A phenylalanine lies exposed on a strand of the target, an amino acid-binding protein from Clostridia. Around it are a second phenylalanine, an isoleucine and a leucine, with charged side chains farther out. The binder facing this site is a 71-residue minibinder.

Target sequence: MVKQIAVFLENQEGRLSDCCKVLKQADVNLNSLSIADTKEFGIVRLITDDSEKALAALQKAGFLSTLVELVAIEVPNTAGALADELIALSESGVNIEYMYSYAGKDGHANIGFKTTTPDKAIAVLQAAGAKVL

Starting binder sequence: GPLSEREIEEIIEELERRFPRIFRENPELVDILADGLRQMVEIEEKGTDREAYEKIRKSLIRLLIILRKSQ

Co-folded model of the target and the binder:
Amino acid sequence: MVKQIAVFLENQEGRLSDCCKVLKQADVNLNSLSIADTKEFGIVRLITDDSEKALAALQKAGFLSTLVELVAIEVPNTAGALADELIALSESGVNIEYMYSYAGKDGHANIGFKTTTPDKAIAVLQAAGAKVL
Amino acid sequence: GPLSEREIEEIIEELERRFPRIFRENPELVDILADGLRQMVEIEEKGTDREAYEKIRKSLIRLLIILRKSQ
């Protein structure tokens, strides 16, 4: 399981920049950033190299945030690799609330996703030969 | 005194009941709100960081205003 941070940001100029400055000042590296945006606010999803340190720094700075556990896999950056894993998950009936890719090691990508059945998802992916992180 | 875990749960359940669409559309929001309230309680009990307390409180108020503006 990989730990993601979810941060509530109102749609106000400079709030994302402030969030990033907090992580920089706390000496935390940002491995992934994505935004699930709405009309009046966004949920920023962060993967960092030290999730507990990052969460503590964000909360001390006044950001509303929480930890979320994701299932994550490493796949080769090749045309069919992600599709094979997604087909396996789809055929097993595993629910995926959201998913996204982020940069992995040389020649690879990481895929993280939120599911209500993480143990089932891990078992399906391992049976399909995926490298679970 | 400070909010208990049960009181935090009751606050969130009432907000979910009052604003069901926004919580349904944003699944992280329940835990974000719960952890925000827990942080506010923890800082208040330690009594060591008034600035952090006020920042969290202001962020919670902004979130509540956004909930009210949303359907």

Every structure and every effect on binding described here is computed, not measured.

At the start, the binder's third and fourth helices lie across target Phe8 and Leu64, and the loop before the third helix reaches target Arg45 and Tyr98. Each design makes one or more swaps in the parent, the best binder so far, and replaces it only if predicted to bind better.

What is the expected affinity change for K55W?

Prediction: A decrease. Lys55, in the binder's fourth helix, rests against target Ala61, whereas tryptophan lies against target Arg15 and Gly62. Binder Ser59 trades its hydrogen bond to the Gly62 backbone for one to target Glu10, and binder Leu29 leaves target Phe8. The large ring may unsettle the surrounding fit.

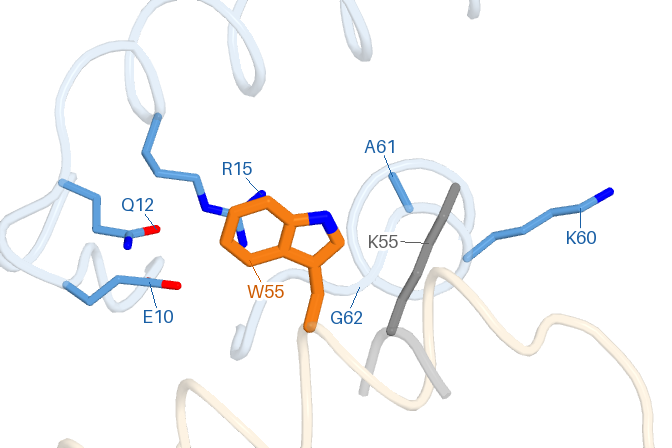
K55W near target Arg15, Ala61 and Gly62, with the old side chain gray, the new one orange and target residues blue. Here and below, any dashes link polar atoms that lie close in one sampled model; the description keeps to bonds found in a majority of the models.

Does E28Q undermine what the parent already does well?

Prediction: Yes, it does. Binder Glu28, in the loop, forms a salt bridge with target Arg45, hydrogen-bonds to Tyr98 and touches Ala6 and Ile43. Glutamine keeps only the Ile43 contact. Since it is similar in size but neutral, the negative charge seems to matter.

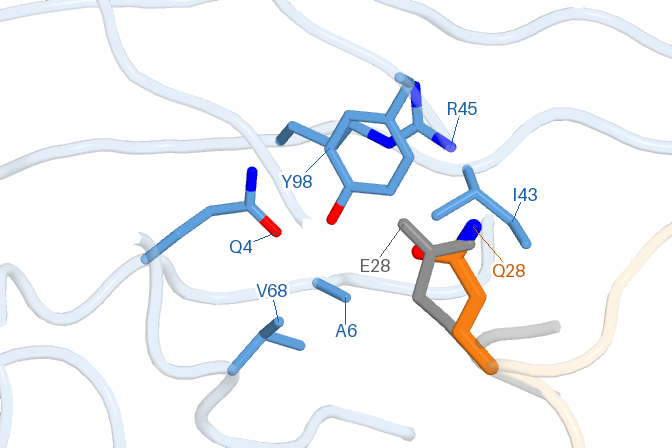
E28Q beside target Ile43, Arg45 and Tyr98.

Should L29E go into affinity maturation?

Prediction: No; it is expected to weaken binding greatly. Leu29, at the start of the binder's third helix, touches target Phe8. With glutamate there, the binder cannot be placed reliably, plausibly because burying a charge against a nonpolar surface is costly.

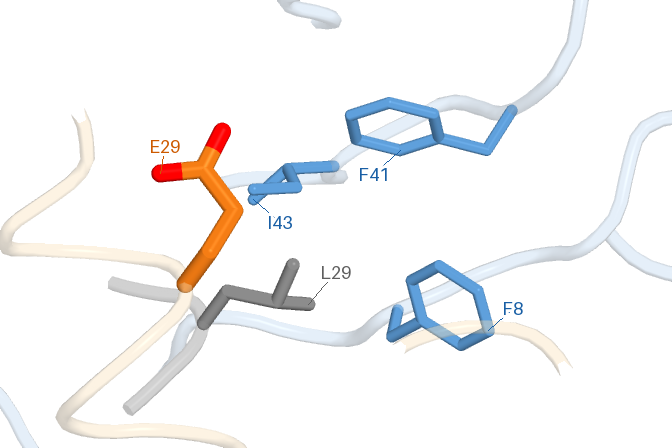
L29E with target Phe8, Phe41 and Ile43.

How is affinity expected to change with N26H, L29F and L60F together?

Prediction: A large decrease. Binder His26 keeps the loop's contact with target Phe41, and Phe29 reaches target Phe41 and Ile43 as well as Phe8. However, binder Phe60 all but loses target Leu64, Ile32 loses target Phe8, and Glu28 loses target Tyr98. The added bulk may displace useful neighbours, though no single swap can be blamed.

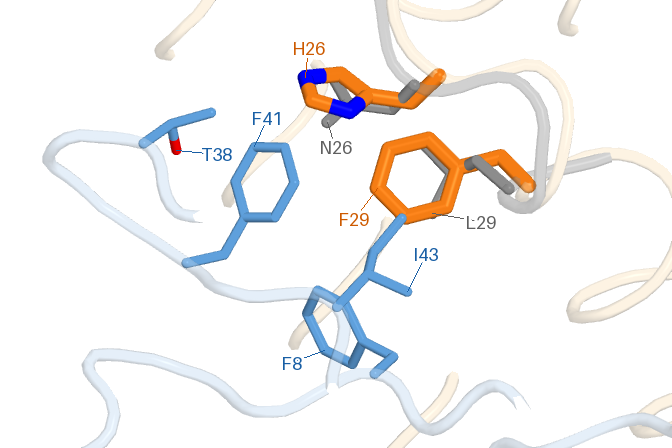
L29F and N26H near target Phe8, Phe41 and Ile43.

Does I32T undercut the parent's hold on the target?

Prediction: Yes, severely. From the binder's third helix, Ile32 spans target Ala6, Phe8, Leu64, Ser65 and Thr66. Threonine retains only Leu64, and is probably too small and polar to cover this largely hydrophobic surface.

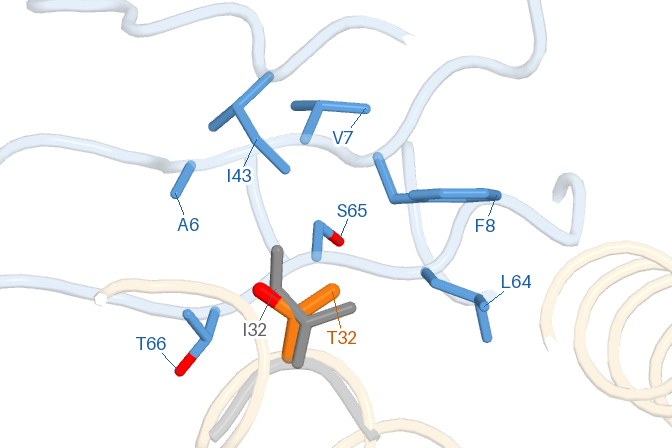
I32T among target Ala6, Phe8, Leu64 and Thr66.

Does K69R belong in a maturation round?

Prediction: It is optional; modelled binding is about the same. Binder Lys69, late in the fourth helix, only grazes target Glu40, while arginine forms a salt bridge with it. An ion pair at the rim may gain little in competition with water. The parent keeps lysine.

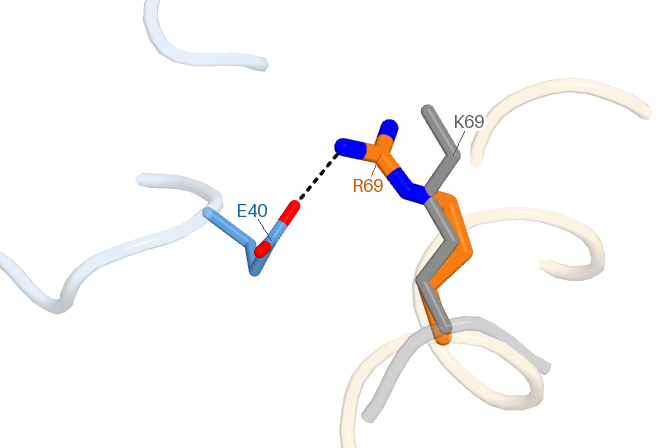
K69R beside target Glu40.

What affinity change is expected from I32W, L60F and S70H?

Prediction: A steep drop. Binder Ile32 and Leu60 both lean on target Leu64, while Ser70 hardly reaches target Glu40. The variant has no dependable bound arrangement. Crowding by the larger rings is possible, but there are no new contacts to test that idea.

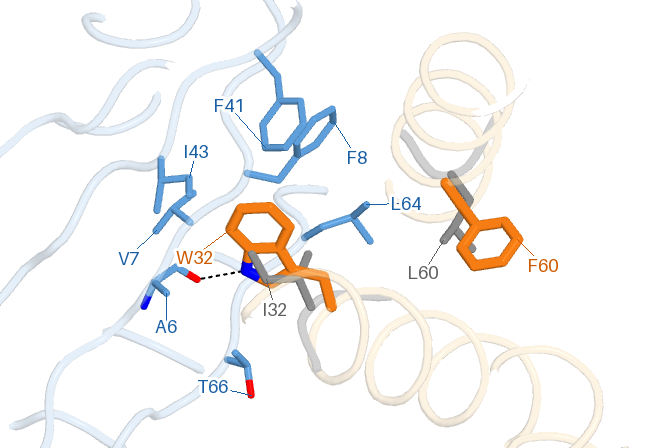
I32W and L60F with target Ala6, Phe8 and Leu64.

Do I22A, L29E and I66A undermine the parent's strengths?

Prediction: Yes, badly, and the binder's position becomes uncertain. In the parent, Ile22 of the second helix and Ile66 of the fourth both touch target Phe41, while Leu29 and Ile66 touch target Phe8. Alanine offers these rings less surface, but L29E is already very damaging alone, so the cost of the alanines is unknown.

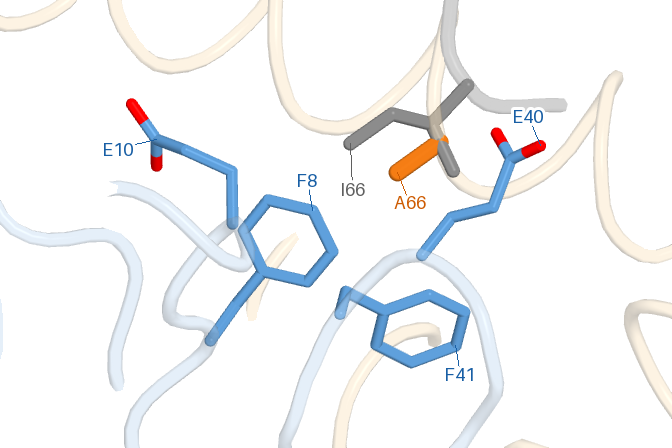
I66A near target Phe8, Glu10 and Phe41, with the variant laid onto the parent's pose.

Should E28W be taken into affinity maturation?

Prediction: No; computed binding is much weaker. Tryptophan settles against target Phe41 and Ile43, giving up the glutamate's bonds to target Arg45 and Tyr98. Binder Arg21 gains a salt bridge with target Glu40, but neither that nor the aromatic packing appears to compensate.

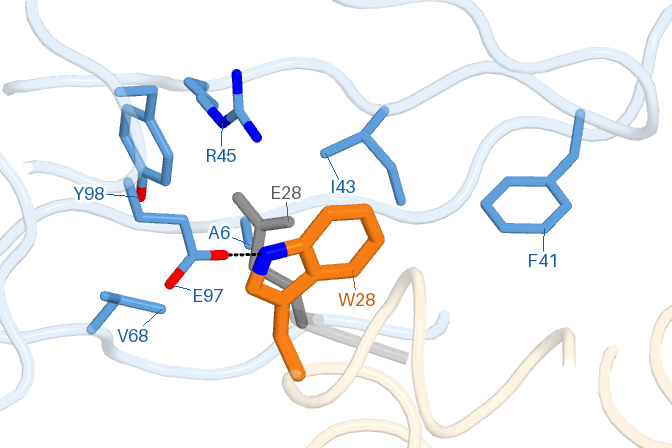
E28W among target Phe41, Ile43, Arg45 and Tyr98.

What is the expected affinity change for L63V?

Prediction: None to speak of. Leu63, in the binder's fourth helix, sits against target Phe8 and Leu64, and valine reaches both. A smaller aliphatic side chain seems sufficient, though the parent keeps leucine.

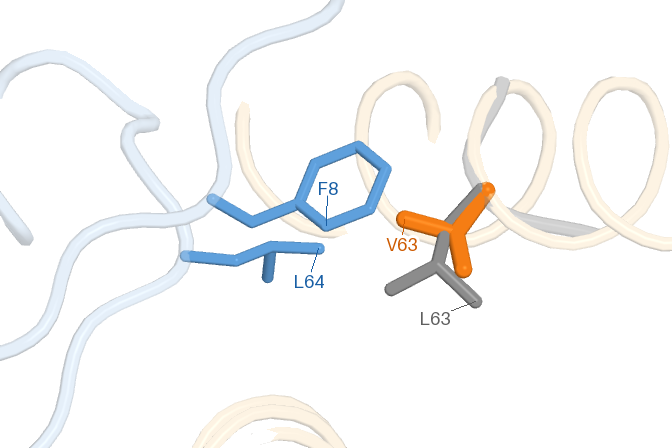
L63V beside target Phe8 and Leu64.

Does I56L undermine what the parent does well?

Prediction: No, it builds on it, and this design becomes the parent. Binder Ile56, in the fourth helix, touches target Gly62, and leucine adds target Gln59. Binder Ala52 also meets target Lys60, although Gln39 loses its hydrogen bond to target Gln59. The different branching may fit this edge of the site better in this parent.

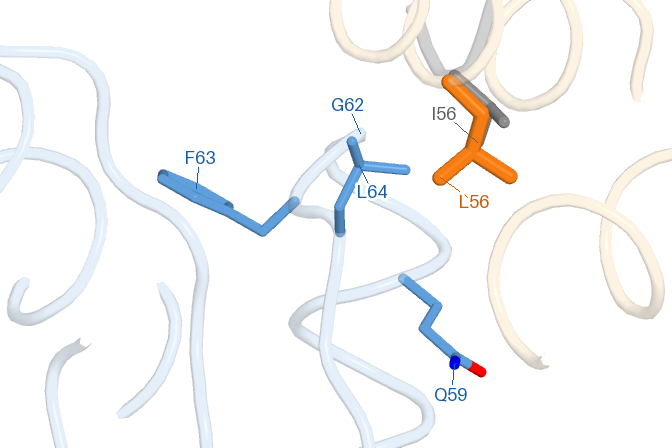
I56L near target Gln59, Gly62 and Leu64.

Should D35W, Q39N and S70K go forward into maturation?

Prediction: No; together they are expected to weaken binding sharply. In the binder's third helix, Asp35 hydrogen-bonds to target Thr66 and Gln39 touches target Gln59, while Ser70 in the fourth skims target Glu40. No trustworthy complex emerges for the variant, so the contacts cannot show which swap is responsible.

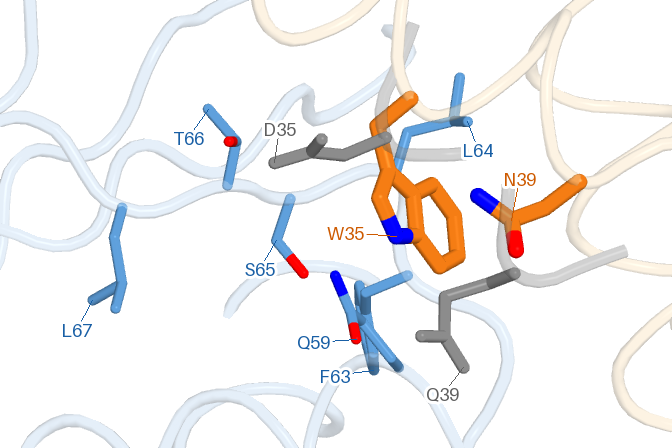
D35W and Q39N with target Gln59, Leu64 and Thr66.

How is affinity expected to respond to E28D, D35A and L56I?

Prediction: It increases, and this design becomes the parent. Binder Asp28 keeps the bonds to target Arg45 and Tyr98, adding a salt bridge with target Lys114 and contact with Val68. Next door, the backbone of binder Pro27 hydrogen-bonds to target Arg45, and binder Leu29 gains target Ile43.

Binder Ala35 still touches target Thr66, without the hydrogen bond, and the restored Ile56 now meets target Gln59, Gly62 and Leu64. The shorter acid may draw the loop closer, but the gain belongs to the swaps as a group.

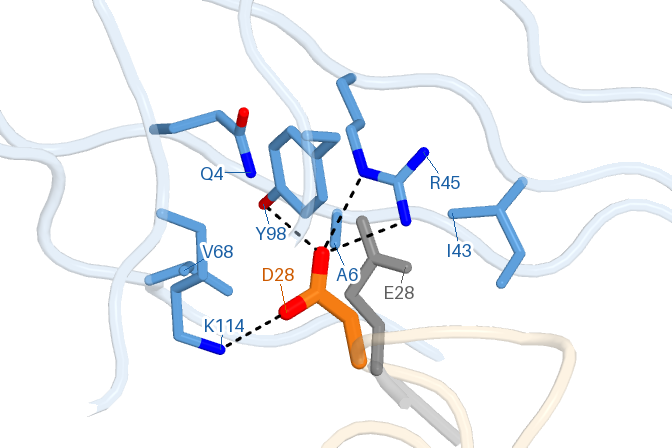
E28D among target Arg45, Val68, Tyr98 and Lys114.

Does I66W compromise the parent's fit?

Prediction: Yes, it does. Binder Ile66 lies against target Phe8, Glu40 and Phe41, and tryptophan keeps only Phe41. Binder Ile22 and Leu29 both lose that same ring, which suggests that one bulky side chain disrupts packing shared among smaller ones.

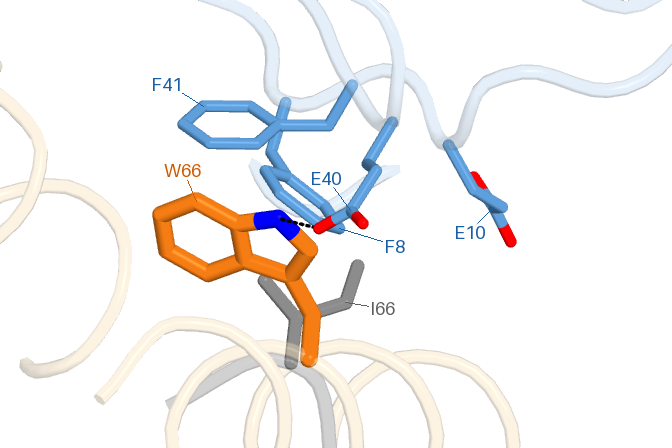
I66W near target Phe8, Glu40 and Phe41.

Do G36V, S59A and L63F merit a place in affinity maturation?

Prediction: No; modelled binding weakens. Binder Val36, in the third helix, packs against target Leu64, which glycine scarcely reaches, and Phe63 keeps the leucine's partners. Binder Ala59, lacking a hydroxyl, loses the hydrogen bond to the target Gly62 backbone. The salt bridge from binder Asp49 to target Lys60 also goes, as does binder Leu60's contact with Leu64. Any of these losses could contribute.

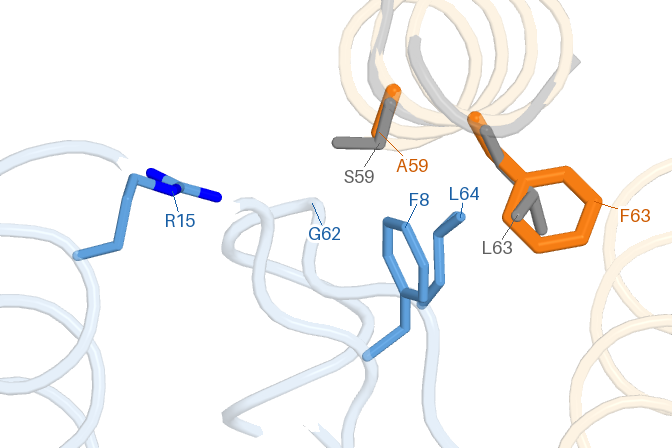
S59A and L63F beside target Phe8, Gly62 and Leu64.

What is the expected affinity change for D28Y?

Prediction: A large decrease. Tyrosine moves onto target Phe41 and Ile43, as tryptophan does at this position, abandoning target Arg45, Tyr98 and Lys114. Binder Pro27 loses its hold on Arg45 and Tyr98 too. Again, a ring seems a poor substitute for an acid facing basic residues.

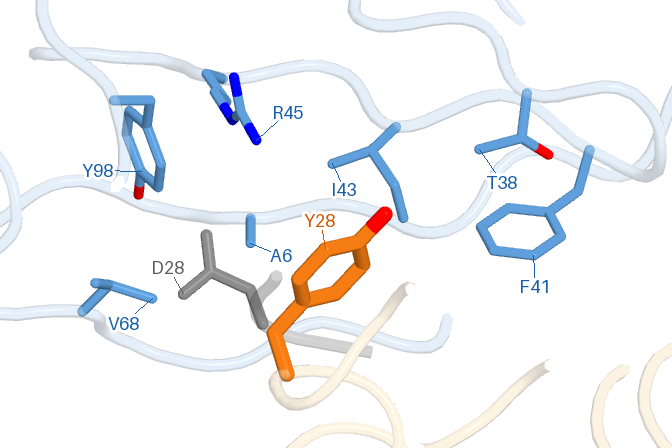
D28Y among target Phe41, Ile43, Arg45 and Tyr98.

Do N26T, L29V and L60E erode what the parent does well?

Prediction: Yes, greatly. Binder Thr26 only brushes target Phe41, where asparagine makes fuller contact, and Val29 keeps Phe41 but loses target Ile43. Binder Glu60 has little contact with target Leu64. Thinner packing and a charge beside a nonpolar residue are both plausible causes, and this design does not separate them.

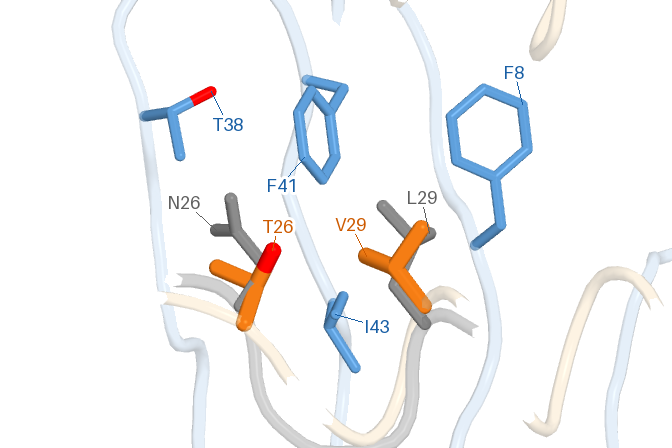
L29V and N26T near target Phe8, Phe41 and Ile43.

Should I56E go into affinity maturation?

Prediction: No; binding is predicted to be far weaker. Binder Ile56 fits against target Gln59, Gly62 and Leu64, whereas glutamate makes only glancing contact with Gln59 and Leu64. Binder Asp49 also loses its salt bridge with target Lys60. This spot accepts isoleucine and leucine, so it probably needs a nonpolar partner.

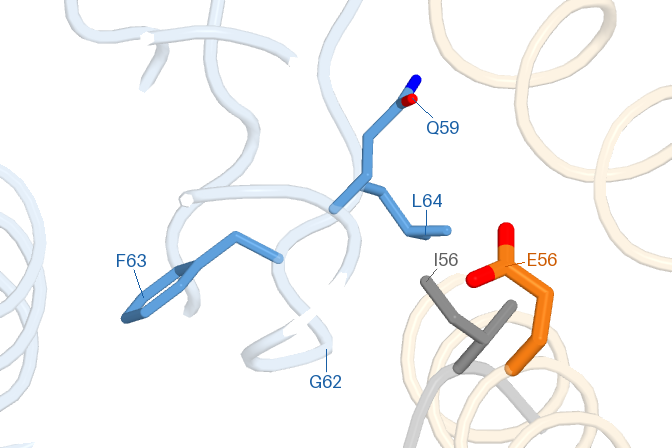
I56E beside target Gln59, Gly62 and Leu64.

What change in affinity is expected for Q39V?

Prediction: An increase, and the swap is kept. Valine in the binder's third helix touches target Gln59, just as glutamine does, and binder Ala52 regains contact with target Lys60. A compact side chain may pack more economically than a flexible one with no hydrogen bond to the target, but the contacts explain little of the gain.

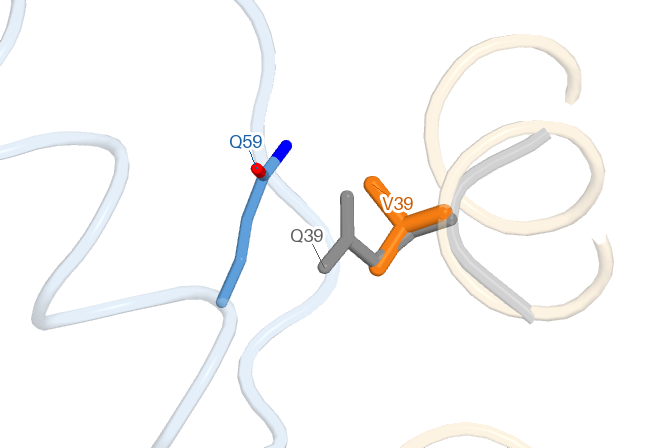
Q39V beside target Gln59.

This last design is the best overall. It differs from the start by E28D, D35A and Q39V, and is predicted to bind far better, with a confidently modelled interface.

Final binder sequence: GPLSEREIEEIIEELERRFPRIFRENPDLVDILAAGLRVMVEIEEKGTDREAYEKIRKSLIRLLIILRKSQ

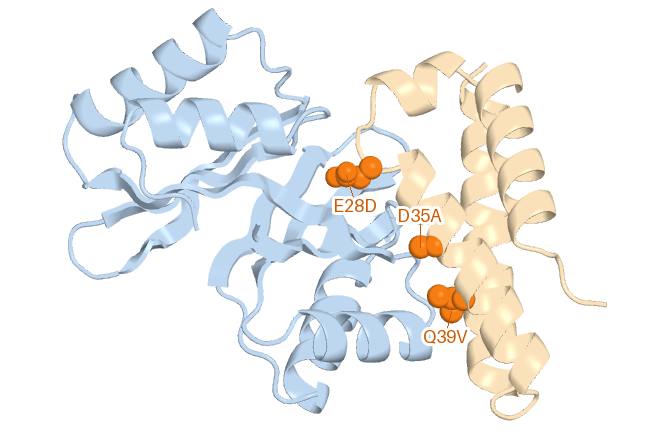
The final complex, with the target pale blue, the binder pale orange and side chains that differ from the start as orange spheres.

The predictions favor an acid at binder position 28, facing target Arg45, Tyr98 and Lys114. The best design uses aspartate, and a neutral amide or an aromatic ring there loses the polar bonds. They also favor medium-sized aliphatic side chains over target Phe8, Phe41, Ile43 and Leu64: binder Leu29, Ile32, Leu60 and Ile66, with leucine or valine at 63. Near target Gln59, they favor valine at binder position 39 and isoleucine or leucine at 56. Alanine is accepted at 35, and an extra salt bridge from 69 adds little.

The changes to avoid in the binder, on these predictions, are a negative charge at 29 or 56, a small polar residue at 32, and tryptophan at 55 or 66. Aromatic rings at 29, 32, 35, 60 and 63 also call for caution, though they appear only in combined swaps.